Q: What chemical problem does this site on a Methanobacteriaceae protein adenylyltransferase pose?

A: It mixes acidic patches, basic side chains and exposed hydrophobic groups, so an antibody must match charges while covering nonpolar surface. All structures and binding effects here come from prediction, not laboratory measurement.

Q: The target is: MESITSILNQEKIIFAYLHGSFLKENFRDIDLAIYLEKKLDKKEALHLEFEIESELENAIHFPVDVRILNHSPLSFRYNVFKEGTLLFSKDELTRSDFISLTMVMYHDFNFYRKRYMKEALGLEI

The starting antibody Fv is: VH: EVQLQQSGAELVRPGASVKLSCTASGFPFTKSSMHWVKQRPEQGLEWIGRIKLRPGLTRYAPKFQDKATITADTSSNTAYLQLSSLTSEDTAVYYCTRFDHLPDSLESYWGQGTTLTVSS VL: DIQMTQTTSSLSASLGDRVTISCRASQDVSFRLNWYQQKPDGTVKLLIYYADDLDSGVPSRFSGSGSGTDYSLTISNLEQEDIATYFCQQSTDSSNTFGGGTKVEIK

Folding the sequences together gives this model.
């Protein structure tokens, strides 16, 4: 935990979460979700994710999967905030705003999805 | 020029073990990740596992955890796949691949494949 | 573990046709999806990486698209040399999985 936090503090990372099944006895990796100071394009984001994964695996000798929250699907972001554990935050206002936006967008998305399922397909969800 | 030269075909009995090899040239072997992939006749590709040569870490797909052992010898630029307790289900072509993420690309180079036949 | 599904196991098309091959992941793979071509002789070659980036030397008639859980490979103008089986692959640090493959044949 502390060596992960130390390594992540060398990047332009505003906050980070642990998520996924890492608390279960037979988990196969450590799942990290990070929020960056700046938005990156797809190729830049993938490169950074793989770079951080490699640096962390080299340091802790265990597989690490990294995802950037700035560009992630709403359902992934929602689940990270709902189920995940905060590792650190350099800016609580930014984190709070992003969580709030995610919750609003997720609930708005879910409302329209349920309405579409009911009205277009005749399904109750 | 990147080349992955795999060992020749193997015919083995059920219950035995076999060790397949993959010799690399044309890239920095010690800075790479070497992967092994299984393909049964008329079937898809199955990832077996990989070894990151720096720092020497292995990972396996769950179904191969108790079947496969991946090792490497940096002095000969060779990766190995050992398969134990062979059954007819292990009859397949086995590929080695170099698979590494780079800043602007993905390195994915494949060996020619090694045919393993497990027959009584 | 992430399951990769190519629901079409084989397809037949005419020369010059547009061919689209689908791949679905059991969970979000966030563009960590590659496409491979396996020729009848067994030779395997990377075509597309990171969902839509064309590998060096691959003809421009190949393209990739998709995001999240749904991805596709398109051949815009099918040629004889494109007779092959096409596999999608997701790759993370702890996991790699391939789709079952889609065999492309000429009518």
């Amino acid at each position: 935990m502390e060596s992960i936090t130390s390594i992540l503090n060398q990047e332009k990372i505003i906050f980070a979460y642990l998520h996924g099944s890492f608390l279960k006895e037979n988990f196969r990796d450590i799942d990290l979700a990070i929020y960056l100071e700046k938005k990156l394009d797809k190729k830049e984001a993938l490169h950074l994710e793989f770079e951080i994964e490699s640096e962390l695996e080299n340091a802790i000798h265990f597989p690490v999967d990294v995802r950037i929250l700035n560009h992630s699907p709403l359902s992934f972001r929602y689940n990270v905030f709902k189920e995940g554990t905060l590792l650190f935050s350099k800016d609580e206002l930014t984190r709070s705003d992003f969580i709030s936006l995610t919750m609003v967008m997720y609930h708005d998305f879910n409302f329209y999805r349920k309405r579409y399922m009911k009205e277009a397909l005749g399904l109750e969800i | 020029e990147v080349q992955l030269q795999q060992s020749g075909a193997e015919l083995v009995r059920p219950g035995a073990s076999v060790k397949l090899s993959c010799t690399a040239s044309g890239f920095p072997f010690t800075k790479s990740s070497m992967h092994w992939v299984k393909q049964r006749p008329e079937q898809g590709l199955e990832w077996i596992g990989r070894i990151k040569l720096r720092p020497g870490l292995t990972r396996y797909a769950p179904k191969f955890q108790d079947k496969a052992t991946i090792t490497a010898d940096t002095s000969s630029n060779t990766a190995y796949l050992q398969l134990s307790s062979l059954t007819s289900e292990d009859t397949a072509v086995y590929y080695c691949t170099r698979f590494d993420h780079l800043p602007d690309s993905l390195e994915s180079y494949w060996g020619q494949g090694t045919t393993l036949t497990v027959s009584s | 573990d992430i399951q990769m599904t190519q629901t079409t196991s084989s397809l037949s098309a005419s020369l010059g046709d547009r061919v689209t091959i689908s791949c679905r992941a059991s969970q979000d793979v966030s563009f960590r999806l590659n496409w491979y071509q396996q020729k009848p002789d067994g030779t395997v070659k990377l075509l597309i990486y990171y969902a839509d980036d064309l590998d060096s030397g691959v003809p421009s008639r190949f393209s990739g698209s998709g995001s999240g859980t749904d991805y596709s490979l398109t051949i815009s103008n099918l040629e004889q040399e494109d007779i092959a089986t096409y596999f999608c692959q997701q790759s993370t640090d702890s996991s790699n999985t391939f789709g079952g493959g889609t065999k492309v044949e000429i009518k």

How are residues identified?

A: Numbering is sequential along each chain. Antibody residues are marked heavy or light; all others are the target's.

Q: The first trial replaces light Arg32 with Tyr, light Asp53 with Ile and light Asp93 with Ser. What happens?

A: It ranks worse than the start, which remains the working design. Light Tyr32, in CDR-L1, hydrogen bonds to Glu49 but gives up salt bridges to Glu49 and Glu53. Light Ile53 cannot pair with the charges of Lys42 and Lys43, and light Ser93 loses a hydrogen bond to Val64. The pose also shifts, obscuring the cause.

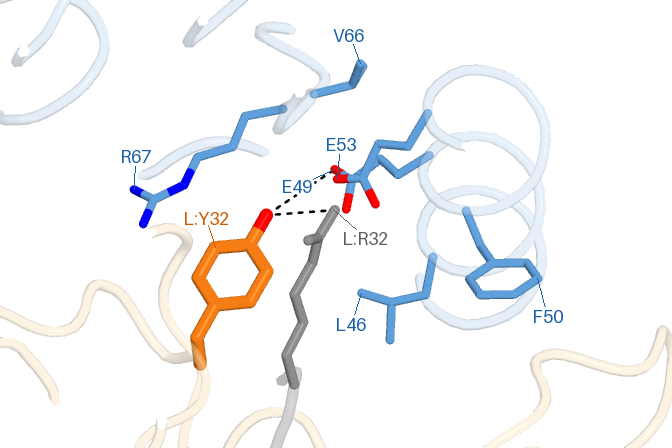
Light Arg32 to Tyr near Glu49, Glu53 and Arg67, with the old side chain gray, the new one orange and target residues blue. Only one of the repeated predictions is pictured each time, with dashes for its possible hydrogen bonds; the text counts only contacts that most of the models share.

Q: What about heavy Lys52 to Arg, heavy Leu57 to Val and heavy His101 to Val?

A: These are predicted to improve binding and enter the working design. In a shifted pose, heavy Arg52 of CDR-H2 bridges Glu53 as well as Glu57, plausibly through its broad guanidinium group. Heavy Val57 adds packing against Phe62 and Pro63, while heavy Val101 reaches beyond Phe50 to Leu46 and His47. No replacement can be credited alone.

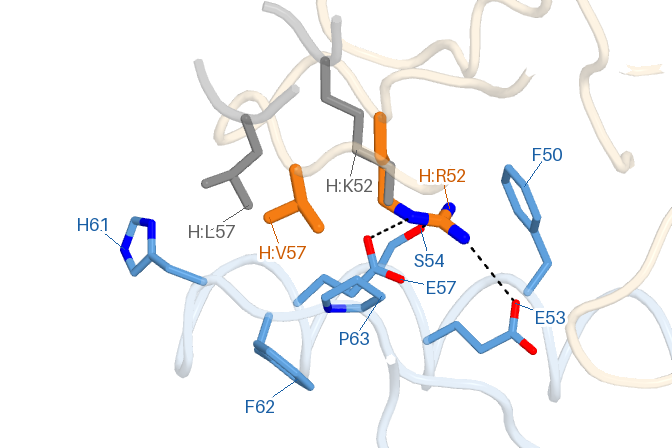
Heavy Lys52 to Arg and heavy Leu57 to Val, with Glu53, Glu57, Phe62 and Pro63.

Q: And heavy Thr58 to Val, light Asp28 to Gly and light Tyr50 to Arg?

A: The variant ranks worse. Light Arg50, in CDR-L2, keeps the tyrosine's contacts but brings positive charge near Lys43, which loses its salt bridge to light Asp53. Repulsion may contribute, as may light Gly28's reduced contact with Pro73. Heavy position 58 stays peripheral.

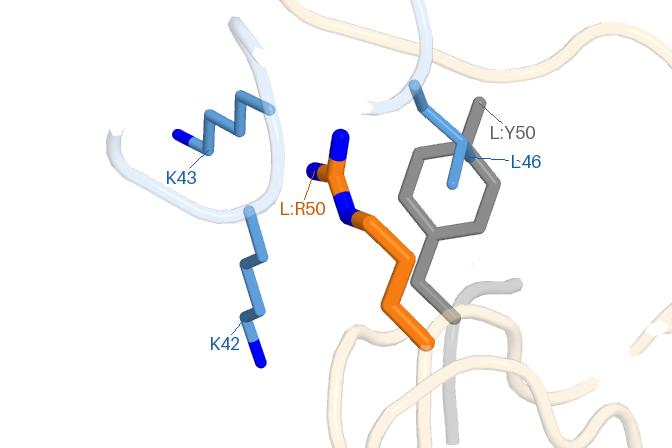
Light Tyr50 to Arg beside Lys42, Lys43 and Leu46.

Q: How do heavy Ser33 to Leu and heavy Pro55 to Ser fare?

A: They rank better, and both are kept. Heavy Leu33, in CDR-H1, rests against Phe50, which serine only grazed, so covering that ring may help. Heavy Ser55 retains Asn58 but lets go of Glu57 and His61. Nearby, heavy Lys31 gains a salt bridge to Glu51.

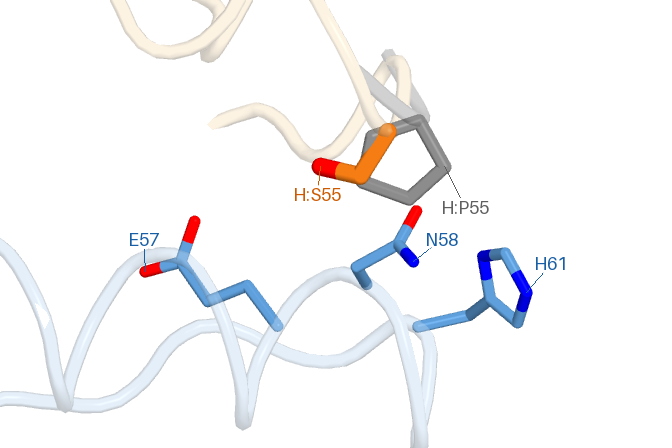
Heavy Pro55 to Ser near Glu57, Asn58 and His61.

Q: Suppose heavy Val57 changes to Phe, heavy Asp100 to Val and light Tyr50 to Leu?

A: That ranks far worse. Heavy Phe57 and light Leu50 touch the same residues as before, and heavy Val100 loses only a marginal contact with Phe50. Elsewhere, heavy Asp104's backbone hydrogen bond to Lys43 disappears, but the contacts hardly explain so large a drop.

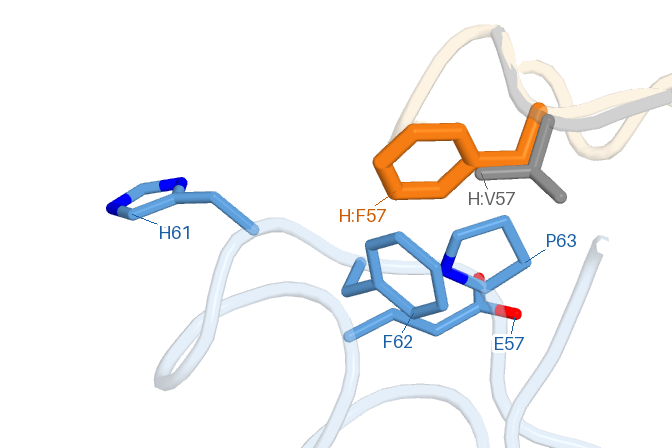
Heavy Val57 to Phe near Glu57, His61, Phe62 and Pro63, with the old binder laid onto the new pose.

Q: What follows from heavy Asp100 to Gly with light Asp28 to Tyr?

A: The pair is predicted to impair binding. Light Tyr28 adds Phe109 to its Pro73 contact, but heavy Gly100 makes no steady contact, and the heavy Lys31 bridge to Glu51 goes. Glycine might loosen CDR-H3.

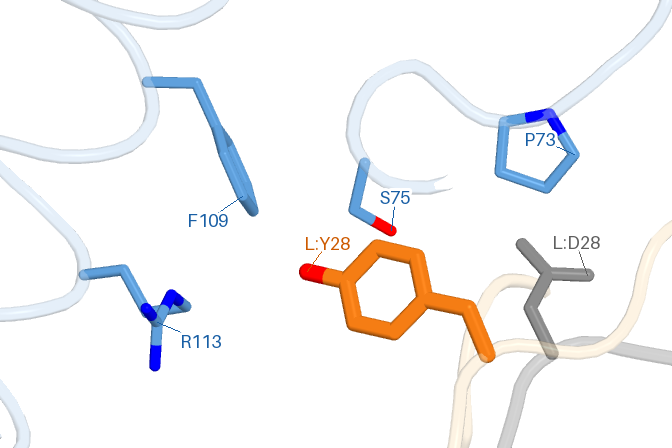
Light Asp28 to Tyr among Pro73, Ser75, Phe109 and Arg113.

Q: What of heavy Arg50 to Ala, light Phe31 to Leu and light Tyr50 to Arg?

A: This trial ranks far worse. No reliable pose emerges, so new contacts cannot be read. Alanine cannot supply heavy Arg50's salt bridge to Glu57, and both light replacements remove aromatic rings that lay against Lys42.

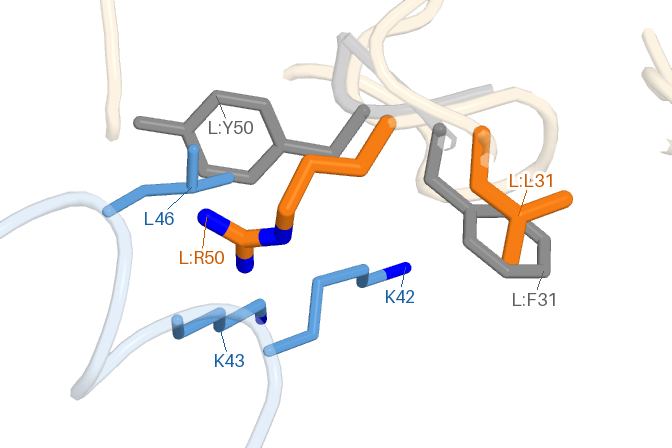
Light Tyr50 to Arg and light Phe31 to Leu near Lys42, Lys43 and Leu46, laid onto the earlier design's pose.

Q: And heavy Arg50 to Glu, heavy Asp104 to Asn and light Phe31 to Leu?

A: The result ranks worse. Heavy Glu50 loses the Glu57 bridge, as expected when an acid replaces a base. Heavy Asn104 loses the backbone hydrogen bond to Lys43, and light Leu31 leaves Lys42. Any of these losses could matter.

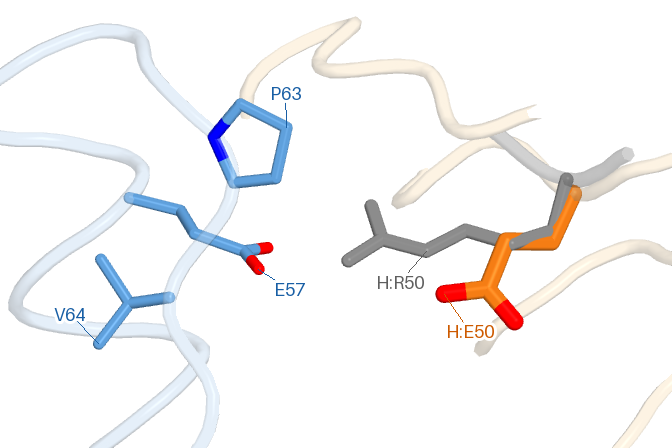
Heavy Arg50 to Glu, with Glu57, Pro63 and Val64.

Q: How about heavy Arg52 to Pro with heavy Asp104 to Ser?

A: They are predicted to impair binding severely, and the complex cannot be placed with confidence. Proline has no charge to offer Glu53 and Glu57 and may distort CDR-H2. Whether heavy Ser104 preserves the Lys43 bond is unknown.

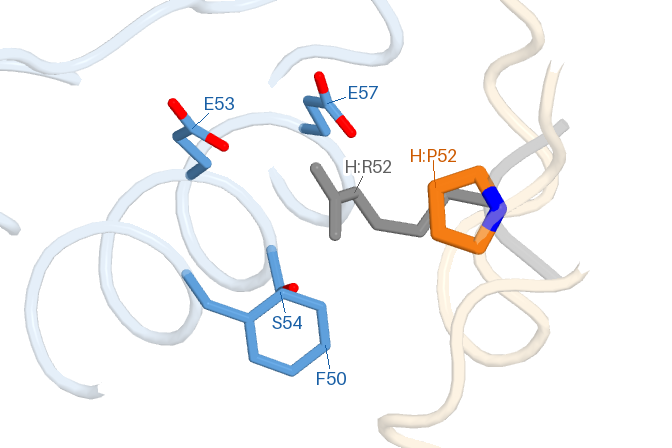
Heavy Arg52 to Pro, with Phe50, Glu53, Ser54 and Glu57.

Q: What comes of heavy Val57 to Ile, light Tyr50 to Asp and light Asp53 to Asn?

A: The design ranks far worse. Heavy Ile57 keeps valine's partners, but light Asp50 loses the packing along Lys42 and Lys43, and neutral light Asn53 forfeits the salt bridges to them. These lysines seem to favor both nonpolar cover for their stems and acid at their tips.

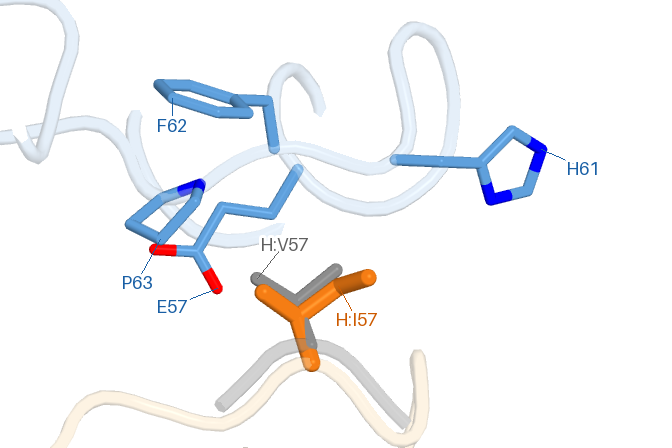
Heavy Val57 to Ile against Glu57, His61, Phe62 and Pro63.

Q: Consider heavy Arg50 to Ser, light Arg32 to Asn and light Asp53 to Asn.

A: Together they rank far worse, leaving no trustworthy pose. The replaced residues formed salt bridges to Glu57, Glu49 and the Lys42–Lys43 pair, respectively. Neutralizing them all probably removes too much charge complementarity.

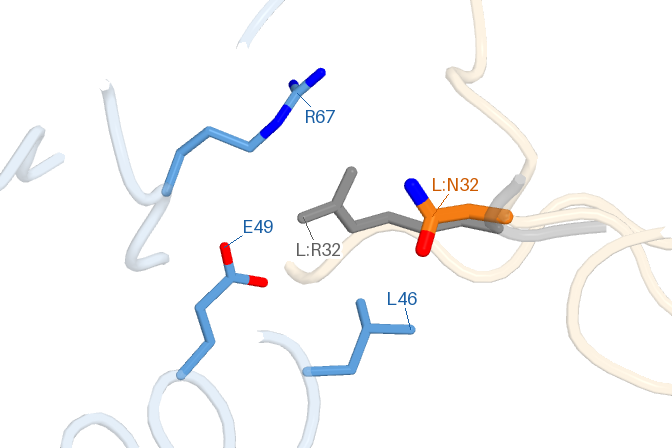
Light Arg32 to Asn near Leu46, Glu49 and Arg67, laid onto the earlier design's pose.

Q: What happens with heavy Arg54 to Ser, light Ser30 to Gly and light Arg32 to Tyr?

A: This ranks better and becomes the working design. Light Tyr32 trades the Glu49 salt bridge for a hydrogen bond, lies against Leu46, Arg67 and Pro73, and removes a like charge beside Arg67. Heavy Ser54 gives up a bridge to Glu55 but hydrogen bonds to Asn58. Light Gly30 scarcely touches the target, while light Asp28 gains a hydrogen bond to Leu74's backbone. The same tyrosine appeared in the first trial, so its value may depend on the accompanying residues.

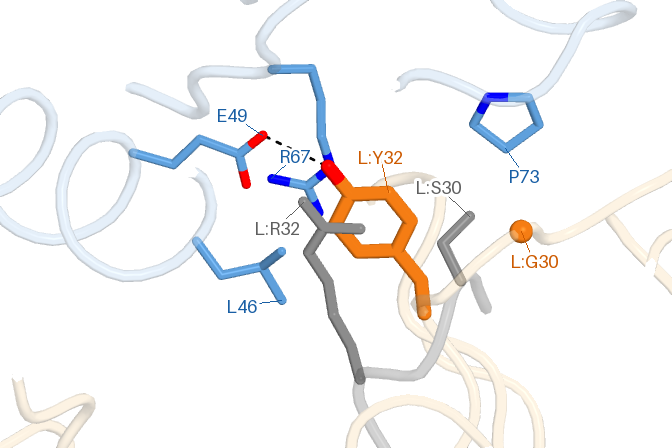
Light Arg32 to Tyr and light Ser30 to Gly, with Leu46, Glu49, Arg67 and Pro73.

Q: And heavy Arg50 to Trp, heavy Leu102 to Val and light Tyr32 to Phe?

A: They rank far worse, with no dependable pose. Tryptophan cannot form the Glu57 salt bridge, and phenylalanine lacks the hydroxyl for Glu49. Heavy Leu102 only brushed His47, making the other replacements likelier causes.

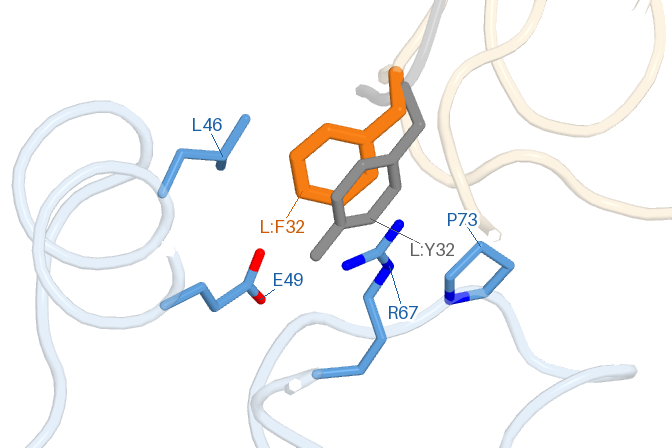
Light Tyr32 to Phe near Leu46, Glu49, Arg67 and Pro73, laid onto the earlier design's pose.

Q: What about light Asp28 to Tyr, light Val29 to Trp and light Phe31 to Tyr?

A: These are predicted to impair binding. Light Trp29 gains contact with Arg67 and Phe76, and light Tyr31 stays on Lys42. Light Tyr28, however, keeps only Pro73 and loses aspartate's hydrogen bonds to Leu74 and Ser75, which may outweigh the added packing.

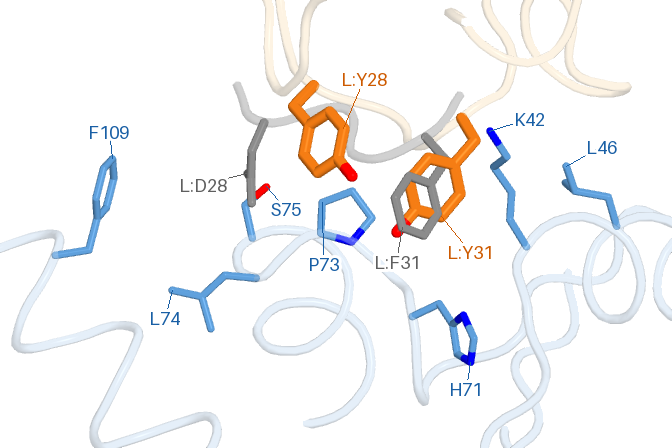
Light Asp28 to Tyr and light Phe31 to Tyr, with Lys42, Pro73, Leu74 and Ser75.

Q: Which design is best overall?

A: The one carrying heavy Leu33, Arg52, Ser54, Ser55, Val57 and Val101 with light Gly30 and Tyr32. It ranks far better than the start, with a confidently predicted interface.

Its sequence is: VH: EVQLQQSGAELVRPGASVKLSCTASGFPFTKSLMHWVKQRPEQGLEWIGRIRLSSGVTRYAPKFQDKATITADTSSNTAYLQLSSLTSEDTAVYYCTRFDVLPDSLESYWGQGTTLTVSS VL: DIQMTQTTSSLSASLGDRVTISCRASQDVGFYLNWYQQKPDGTVKLLIYYADDLDSGVPSRFSGSGSGTDYSLTISNLEQEDIATYFCQQSTDSSNTFGGGTKVEIK

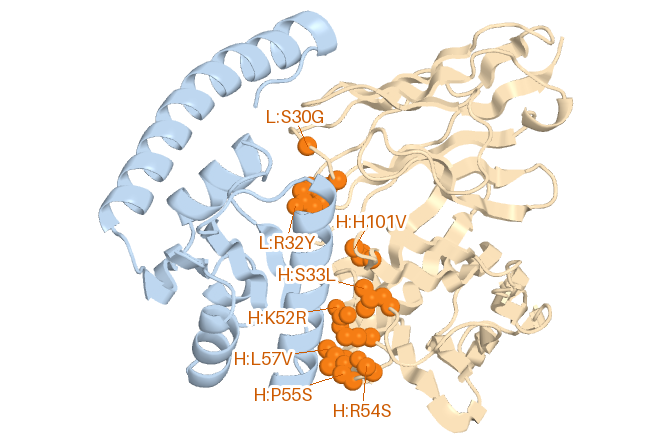
The final complex, with the target pale blue, the binder pale orange and side chains differing from the start as orange spheres.

Q: What does this target want from a binder?

A: The predictions favor arginines at heavy 50, 52 and 59, facing Glu53, Glu57 and the aspartates at target positions 29, 31 and 65. They favor aliphatic heavy Leu33 and Val101 on Phe50, and compact heavy Val57 by Phe62 and Pro63. Around Lys42 and Lys43, they prefer aromatic light Phe31 and Tyr50 with acidic light Asp52 and Asp53. Light Tyr32 suits Glu49 and Arg67, and light Asp28 suits Leu74 and Ser75.

They disfavor removing the charge at heavy 50, heavy 52 or light 53, placing arginine beside the lysines, and crowding CDR-L1 with further large rings. Because replacements always come in groups, each preference remains an inference.